# Tuning an antibody against a biotin carrier protein

The target is the biotin carboxyl carrier subunit of acetyl-CoA carboxylase from Candidatus Verstraetearchaeota, or possibly one domain of it: MLSPITTVRSTTTATPVSTPTGVSGIPGSTTEVGGVIKAAMPGTVMSIKVKVGDVVKEGDVVLTLETMKMENPIKANKGGKIKEIKVQPGKFVNVGDPLIVIE

The starting antibody Fv is: VH: EVQLVESGGGLVKPGGSLKLSCTASGFTFSSAFMSWVRQTPEKRLEWVAFIIPDGSQIYYPDTVKGRFTISRDNAENTLYLQMSSLKSEDTAIYYCARTHRVPFDYWGLGTTLTVSS VL: DIQMTQSPSSLSASLGGRVTITCKASQDISKDLAWYQHKPGKGPRLLIHYASKLQPGIPSRFSGSGSGRDYSFSISNLEPEDVATYYCLQNYINYSFGAGTKLELK

This is the structural model for those sequences.
């Protein structure tokens, strides 16, 4: 099963000059599993916009992170119900840390 | 140097109200997550309020929800705790605490609230 | 609510010795655990966060470890200034403290 792409935000602005030739388009190591939203960059959780049990749509803002001195919205990667919130405001997270689980 | 100075403690009767203040210096207050944490007479530490830097989100444990209000004035570098419907269980030393990347990395010296008949 | 069970409630140890304090969480807290030192008349002082990460300026004789629900804090080469009460804190879901451990010298 293809994993949905989980991003803290879209970072696909430009491709490298050397795009691998012949590679299948299977999404790489963004490591989305079962609607788990993960941090794409180190940052501090500024606010949580949802509660466990809320129903969200893909693209709904679920939390904000401060990265590189800017507050960035983190969006739901699929529609569904918020199963678990693994972070709270004030928490520092690293790349790959799970933030929110949507089921 | 980071400094947090609490004030406004005192003696209050049950059902009364009191407002605590905490003046901050030595860091950018408007970028900090701030909390109130209290130490009971039994020497237990208990978190009682948390506010994000811009003041737009606020969190309390159930023990004080509806009775305590945390607020901040970023122009005056001051954190507040408005307490109402005070109970004897609210007797404690109240600390102002900062979170910046790590939890409660700096604390003040505390101000004492006594709730007694 | 996450309960933190801290042991022991008090300790007596000799200068130069080593002590260990434990905290057990009521659920997995994913290393969101900090250790504080508290002396009378002062605010608590953060020693360790994220189970094992020493704060700047804290001597390396303080250490922490653990994962899941089970966490330990140790002081080696005890010095007189280590007389204090020590608390663990979980910051996984809100904030809860252990009951504290009072350290005294023999």
């Amino acid at each position: 099963m293809l994993s949905p792409i989980t991003t803290v935000r879209s970072t696909t602005t430009a491709t490298p000059v050397s795009t691998p030739t012949g590679v299948s388009g299977i999404p790489g190591s963004t490591t989305e599993v079962g609607g788990v939203i993960k941090a794409a960059m180190p940052g501090t959780v500024m606010s949580i916009k949802v509660k466990v049990g809320d129903v969200v749509k893909e693209g709904d803002v679920v939390l904000t992170l401060e990265t590189m001195k800017m507050e960035n919205p983190i969006k739901a990667n699929k529609g569904g119900k918020i199963k678990e919130i693994k972070v709270q405001p004030g928490k520092f997270v690293n790349v790959g840390d799970p933030l929110i689980v949507i089921e | 140097e980071v400094q947090l100075v609490e004030s406004g403690g005192g003696l209050v009767k049950p059902g009364g109200s009191l407002k605590l203040s905490c003046t901050a210096s030595g860091f950018t207050f408007s970028s900090a997550f701030m909390s109130w944490v209290r130490q009971t007479p039994e020497k237990r530490l208990e978190w009682v309020a948390f506010i994000i830097p811009d003041g737009s989100q606020i969190y309390y444990p159930d023990t004080v929800k509806g009775r305590f209000t945390i607020s901040r004035d970023n122009a005056e570098n001051t954190l507040y705790l408005q307490m109402s419907s005070l109970k004897s269980e609210d007797t404690a030393i109240y600390y102002c605490a900062r979170t910046h990347r790590v939890p409660f990395d700096y604390w003040g010296l505390g101000t004492t609230l006594t709730v007694s008949s | 609510d996450i309960q933190m069970t801290q042991s022991p409630s008090s300790l007596s140890a000799s200068l130069g010795g080593r002590v260990t304090i434990t905290c057990k969480a009521s659920q997995d807290i994913s290393k969101d655990l900090a250790w504080y030192q508290h002396k009378p008349g002062k605010g608590p002082r953060l020693l360790i966060h994220y189970a094992s990460k020493l704060q700047p300026g804290i001597p390396s004789r303080f250490s922490g470890s653990g994962s899941g629900r089970d966490y330990s804090f140790s002081i080696s080469n005890l010095e007189p200034e280590d007389v204090a009460t020590y608390y663990c804190l979980q910051n996984y879901i809100n904030y809860s403290f252990g009951a504290g451990t009072k350290l005294e010298l023999k």

The site spans the target's T44–I48 strand and its Q88–F92 loop and strand. VH packs against M46, P89 and F92, while VL hydrogen-bonds to Q88 and forms a salt bridge with K91. Antibody residues are marked VH or VL, unmarked residues are the target's, and numbering is sequential along each chain.

Every structure and binding effect here is a computational prediction, not a measurement. Each candidate is compared with the parent sequence, the best design so far.

## Around M46 and P89

VH Y59 packs on P89, and VL Y95 grazes Q88 and P89. What does VH Y59→W / VL Y95→S do to affinity?

Prediction: it lowers it. No reliable pose emerges. The bulkier tryptophan or the missing VL ring could be responsible, and this candidate cannot separate them.

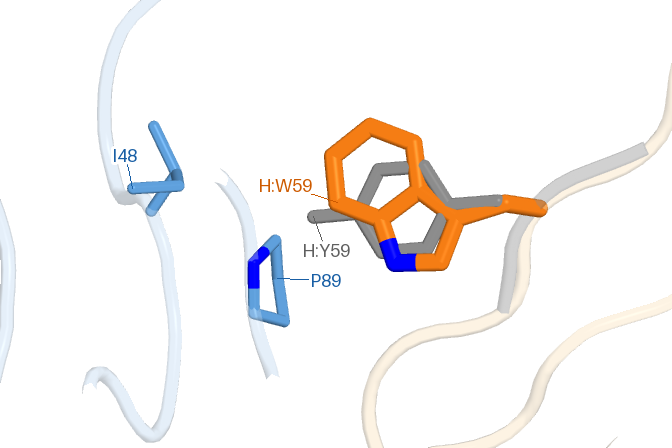
VH Y59→W overlaid on the parent's pose near I48 and P89, with the old side chain gray, the new one orange and target residues blue. These views use one predicted model apiece and draw its polar contacts as dashes; some don't hold up in repeat predictions, and the text doesn't count them.

VH F33 rests against T44, M46, P89 and G90, and VH P53 against M46. True or false: VH F33→Q / P53→Y would favor binding.

Prediction: false; it would disfavor binding. The complex cannot be modelled confidently. A polar amide may suit this largely nonpolar patch poorly, or losing proline may reshape CDR-H2.

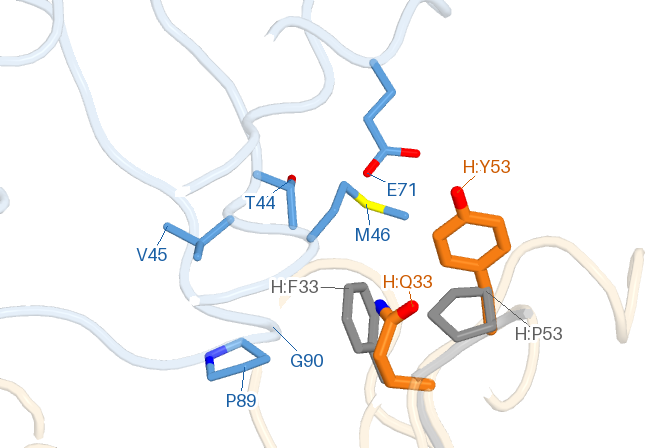
VH F33→Q / P53→Y overlaid on the parent's pose near T44, M46, P89 and G90.

VH I52 only brushes M46, S47 and P89. Is VH I52→L likely to harm binding?

Prediction: no, it is likely neutral. The pose shifts and leucine packs on those same residues, but the closer fit brings no clear gain. Isoleucine stays.

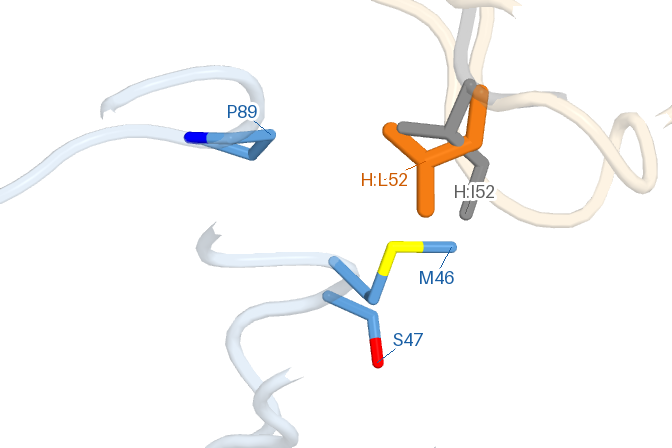
VH I52→L beside M46, S47 and P89.

## CDR-L3 and Q88

VL N94 hydrogen-bonds to Q88 through its backbone, next to the lightly touching VL Y95. Would VL N94→S / Y95→V outcompete the parent sequence?

Prediction: no, it would plausibly lose. Its pose is uncertain. Serine has the same backbone groups to offer, so suspicion falls on losing the tyrosine, though neither substitution is isolated.

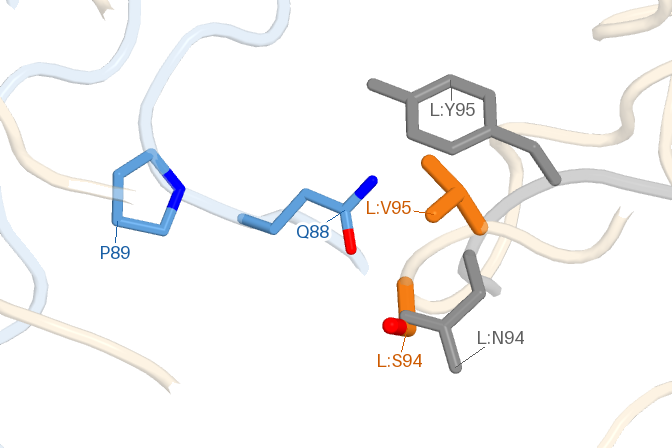
VL N94→S / Y95→V near Q88 and P89.

What does VL N94→L, alone at that Q88-bonded position, do to affinity?

Prediction: it raises it. The backbone bond survives and the pose shifts. Leucine may settle the loop more favorably, although its contacts do not explain the gain. This candidate becomes the parent sequence.

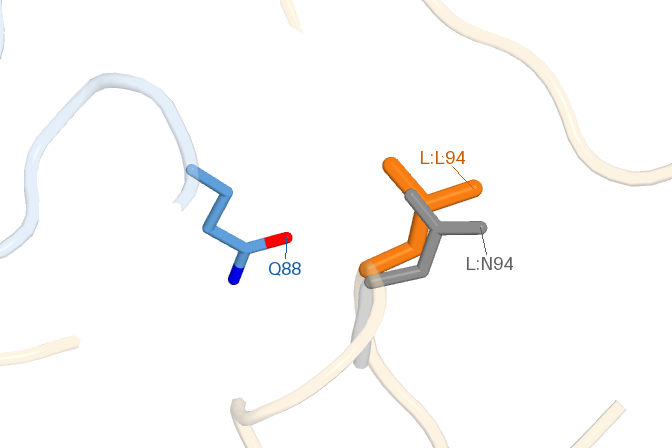
VL N94→L beside Q88.

VL I93 makes only glancing contact with Q88. True or false: VL I93→V would favor binding.

Prediction: false; binding would be essentially unaffected. Valine grazes Q88 too, suggesting that isoleucine's extra carbon does little here. The substitution is not kept.

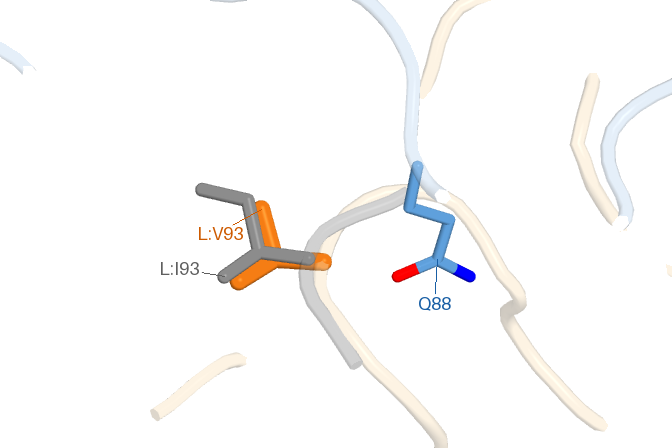
VL I93→V beside Q88.

VL L94 holds Q88 by its backbone. Is VL L94→G likely to be harmful?

Prediction: yes, it likely weakens binding. That bond persists, but the pose moves, VH I52 loses packing on P89, and VH Q57 loses its hydrogen bond to the I48 backbone. Flexible glycine may loosen a loop that helps position both chains.

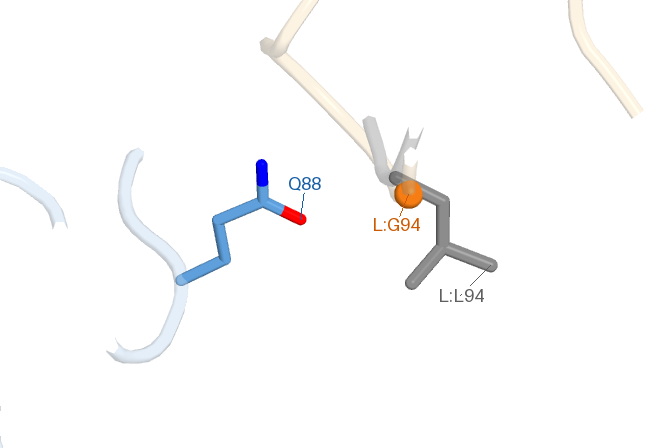
VL L94→G beside Q88.

## The CDR3 loops and CDR-L1

VH T99 just reaches G90, and VL I93 just reaches Q88. Would VH T99→Q / VL I93→D outcompete the parent sequence?

Prediction: yes, plausibly it would. The longer glutamine hydrogen-bonds to the G90 backbone, while the aspartate still only skims Q88. The new bond is an appealing explanation, but the credit belongs to the pair. Both are carried forward.

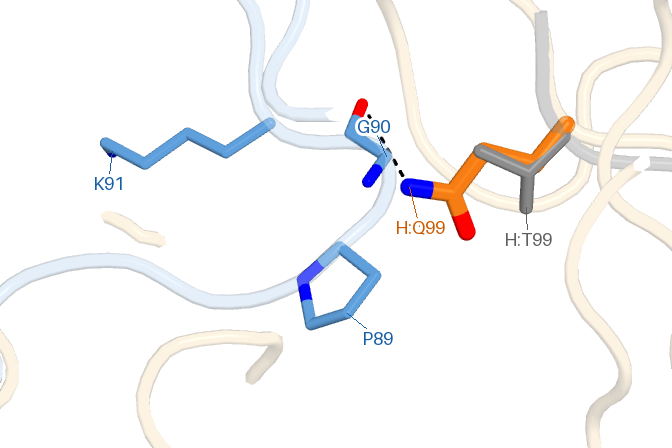
VH T99→Q beside P89, G90 and K91.

VL L94 bonds to Q88, and VL Y95 sits at the edge of Q88 and P89. What does VL L94→I / Y95→L do to affinity?

Prediction: it lowers it sharply. No dependable pose is found, as with both earlier replacements of VL Y95. Its ring may support the loop, though isoleucine's branching near the backbone could also interfere.

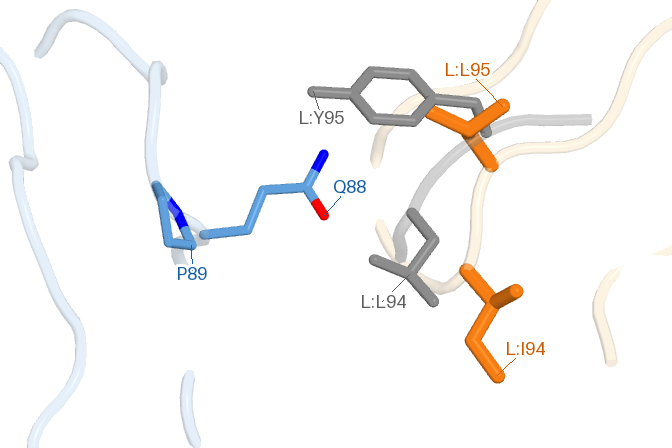
VL L94→I / Y95→L overlaid on the parent's pose near Q88 and P89.

VL L33, in CDR-L1, has no lasting contact with the target. True or false: VL L33→V would favor binding.

Prediction: false; binding would be about the same. The pose shifts, but valine stays off the target too, which probably explains why the swap matters little. Leucine remains.

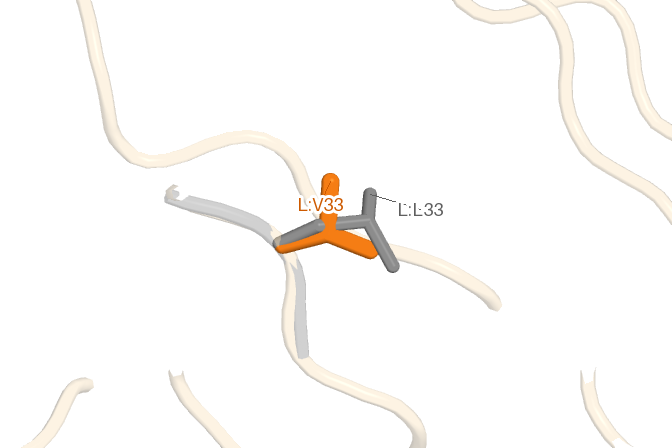
VL L33→V, with the parent overlaid on the new pose and no target residue close enough to draw.

VL S30 makes no steady target contact, and VL N91 bonds to Q88 through its backbone. Is VL S30→D / N91→D likely to harm binding?

Prediction: no, it is likely beneficial. Neither position changes its contacts, but the pose shifts: VH Y59 now packs on I5 and V8, and VH Y60 on P4. This grip on the target's N-terminal segment may explain the gain, though how the aspartates encourage it is unclear. This is the new parent sequence.

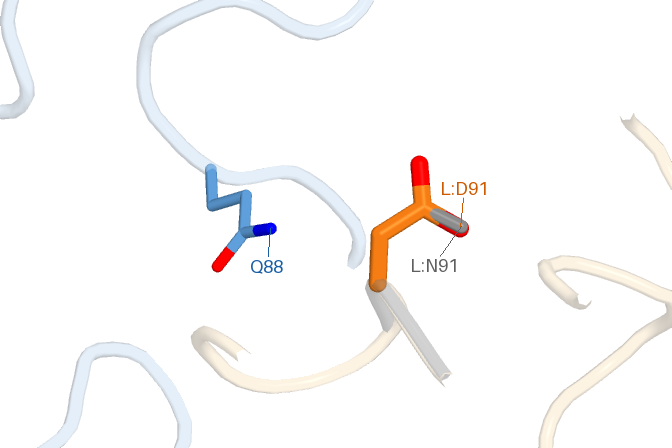
VL N91→D beside Q88, with the parent overlaid on the new pose.

## The N-terminal segment and the aromatic contacts

VH F33 covers T44, M46, P89 and G90, while VH Y59 spans I5, V8 and P89. Would VH F33→Y / Y59→I outcompete the parent sequence?

Prediction: no, it would plausibly lose. In a shifted pose, the new tyrosine bonds to E66 but leaves P89, and the isoleucine keeps only P89. VH P53 loses M46 and VH Y60 loses P4. Fresh packing by VH F50 and VH I52 apparently cannot compensate.

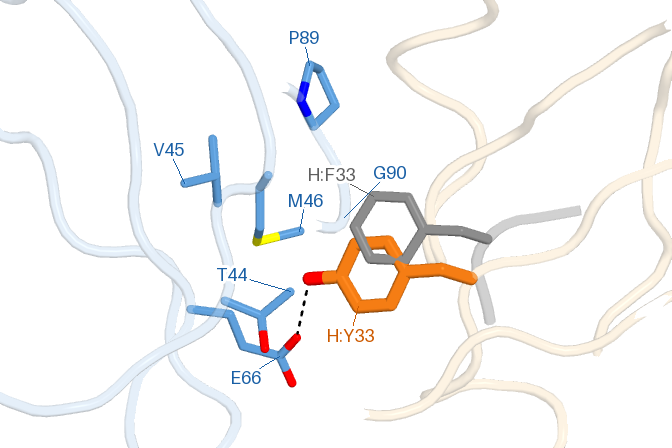
VH F33→Y among T44, M46, E66, P89 and G90.

In the parent sequence, VL Y92 and VL D93 both pack on R9 and hydrogen-bond to it, and VL D93 also bonds to T7 and the V8 backbone. What does VL Y92→I / D93→S do to affinity?

Prediction: it lowers it. The pose shifts, both new residues merely brush Q88, and VL L94 loses packing on T7 and V8. A ring and a carboxylate probably suit this arginine-bearing stretch better than the smaller, uncharged pair.

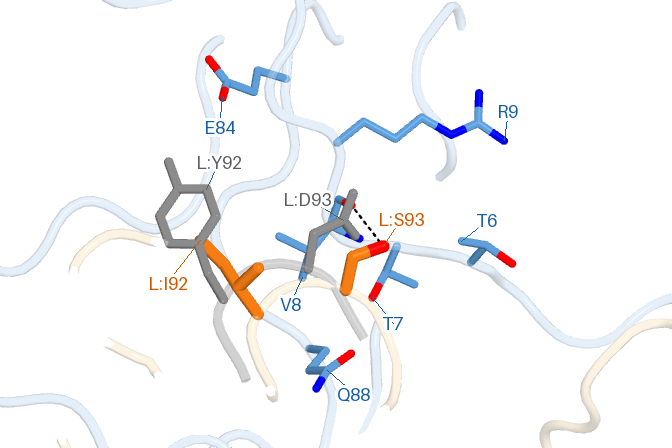
VL Y92→I / D93→S near T6–R9, E84 and Q88.

VH F33 sits on the M46 patch, and VL D93 bonds along T7–R9. True or false: VH F33→W / VL D93→E would favor binding.

Prediction: false; it would strongly disfavor binding. Tryptophan adds packing on V45 and E66 and bonds to the V45 backbone. Glutamate, however, loses the T7–R9 bonds, VL Y92 loses its packing on R9, and VH Y60 leaves P4. Aspartate's shorter reach may matter as much as its charge, though tryptophan could share the blame.

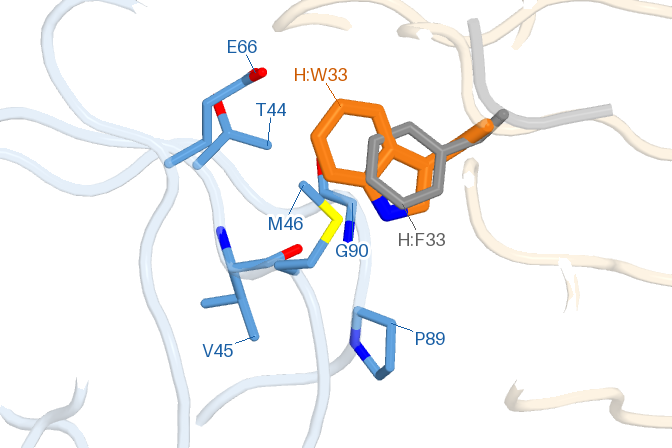
VH F33→W among T44, V45, M46, E66, P89 and G90.

VH F50 packs on P89, and VH Y59 on I5, V8 and P89. Is VH F50→Y / Y59→V likely to be harmful?

Prediction: yes, likely very harmful to binding. The new tyrosine keeps P89, but valine holds no steady contact. VH Y60 loses P4, and VL D93 loses its bonds to the V8 and R9 backbone. Valine seems too short to bridge the two target regions, although the added hydroxyl is not tested alone.

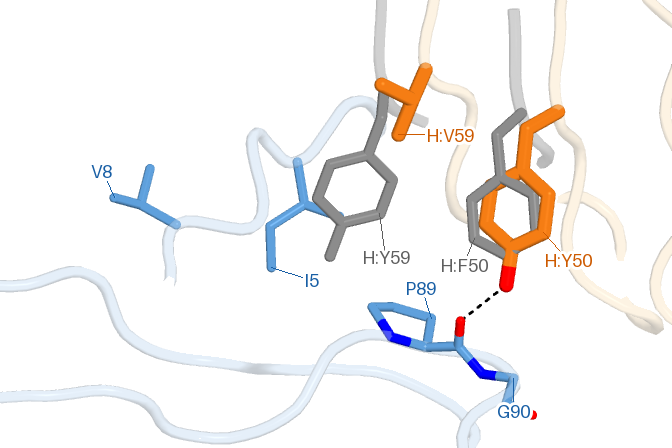
VH F50→Y / Y59→V near I5, V8, P89 and G90.

VH F33 and VH Y59 share P89, the former also reaching T44, M46 and G90, the latter I5 and V8. Would VH F33→M / Y59→I outcompete the parent sequence?

Prediction: no, it would plausibly lose by a wide margin. Methionine keeps only M46 and G90, isoleucine only P89, and hydrogen bonds from VL to V8 and R9 are lost. The earlier candidate with VH Y59→I suffers less, suggesting that VH 33 prefers a ring to a flexible chain.

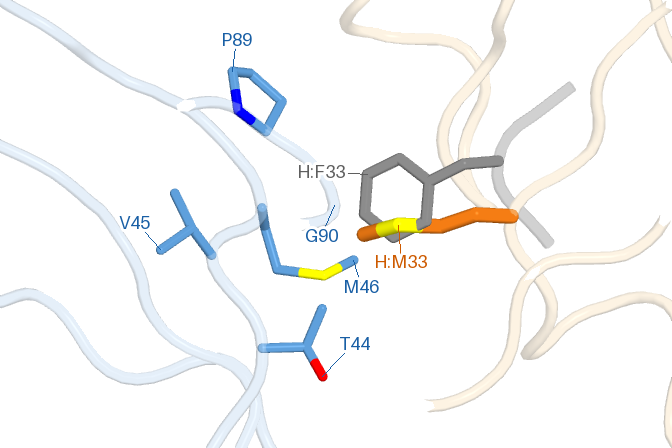
VH F33→M among T44, V45, M46, P89 and G90.

## The whole interface

The best design combines VH T99→Q with VL S30→D / N91→D / I93→D / N94→L. It is predicted to bind far better than the start, with a confidently modelled interface: VH: EVQLVESGGGLVKPGGSLKLSCTASGFTFSSAFMSWVRQTPEKRLEWVAFIIPDGSQIYYPDTVKGRFTISRDNAENTLYLQMSSLKSEDTAIYYCARQHRVPFDYWGLGTTLTVSS VL: DIQMTQSPSSLSASLGGRVTITCKASQDIDKDLAWYQHKPGKGPRLLIHYASKLQPGIPSRFSGSGSGRDYSFSISNLEPEDVATYYCLQDYDLYSFGAGTKLELK

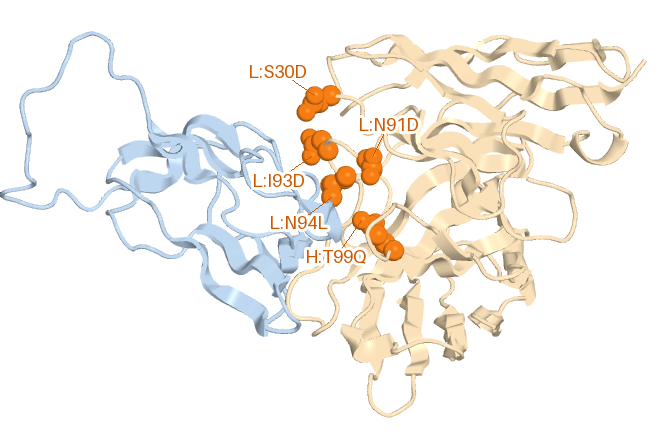
The final complex, with the target pale blue, the antibody pale orange and side chains that differ from the start as orange spheres.

On the target's folded surface, the predictions favor aromatic packing around M46 and P89, supplied by VH F33, F50 and Y59. Polar partners surround it: VH Q57 for the I48 backbone, VH Q99 for the G90 backbone, and acidic VL D32 for K91. The backbones of VL D91 and L94 hold Q88, with leucine preferred to asparagine or glycine at VL 94.

They also favor holding the N-terminal segment, with VH I58, Y59 and Y60 along L2–V8, nonpolar VL L94 against T6–V8, and aromatic VL Y92 and short, acidic VL D93 at R9.

The predictions argue against shrinking VH Y59, replacing VH F33 or VL Y95, and altering the VL Y92–D93 pair, though all that evidence comes from paired substitutions. Above all, they disfavor local gains that come at the cost of the N-terminal contacts.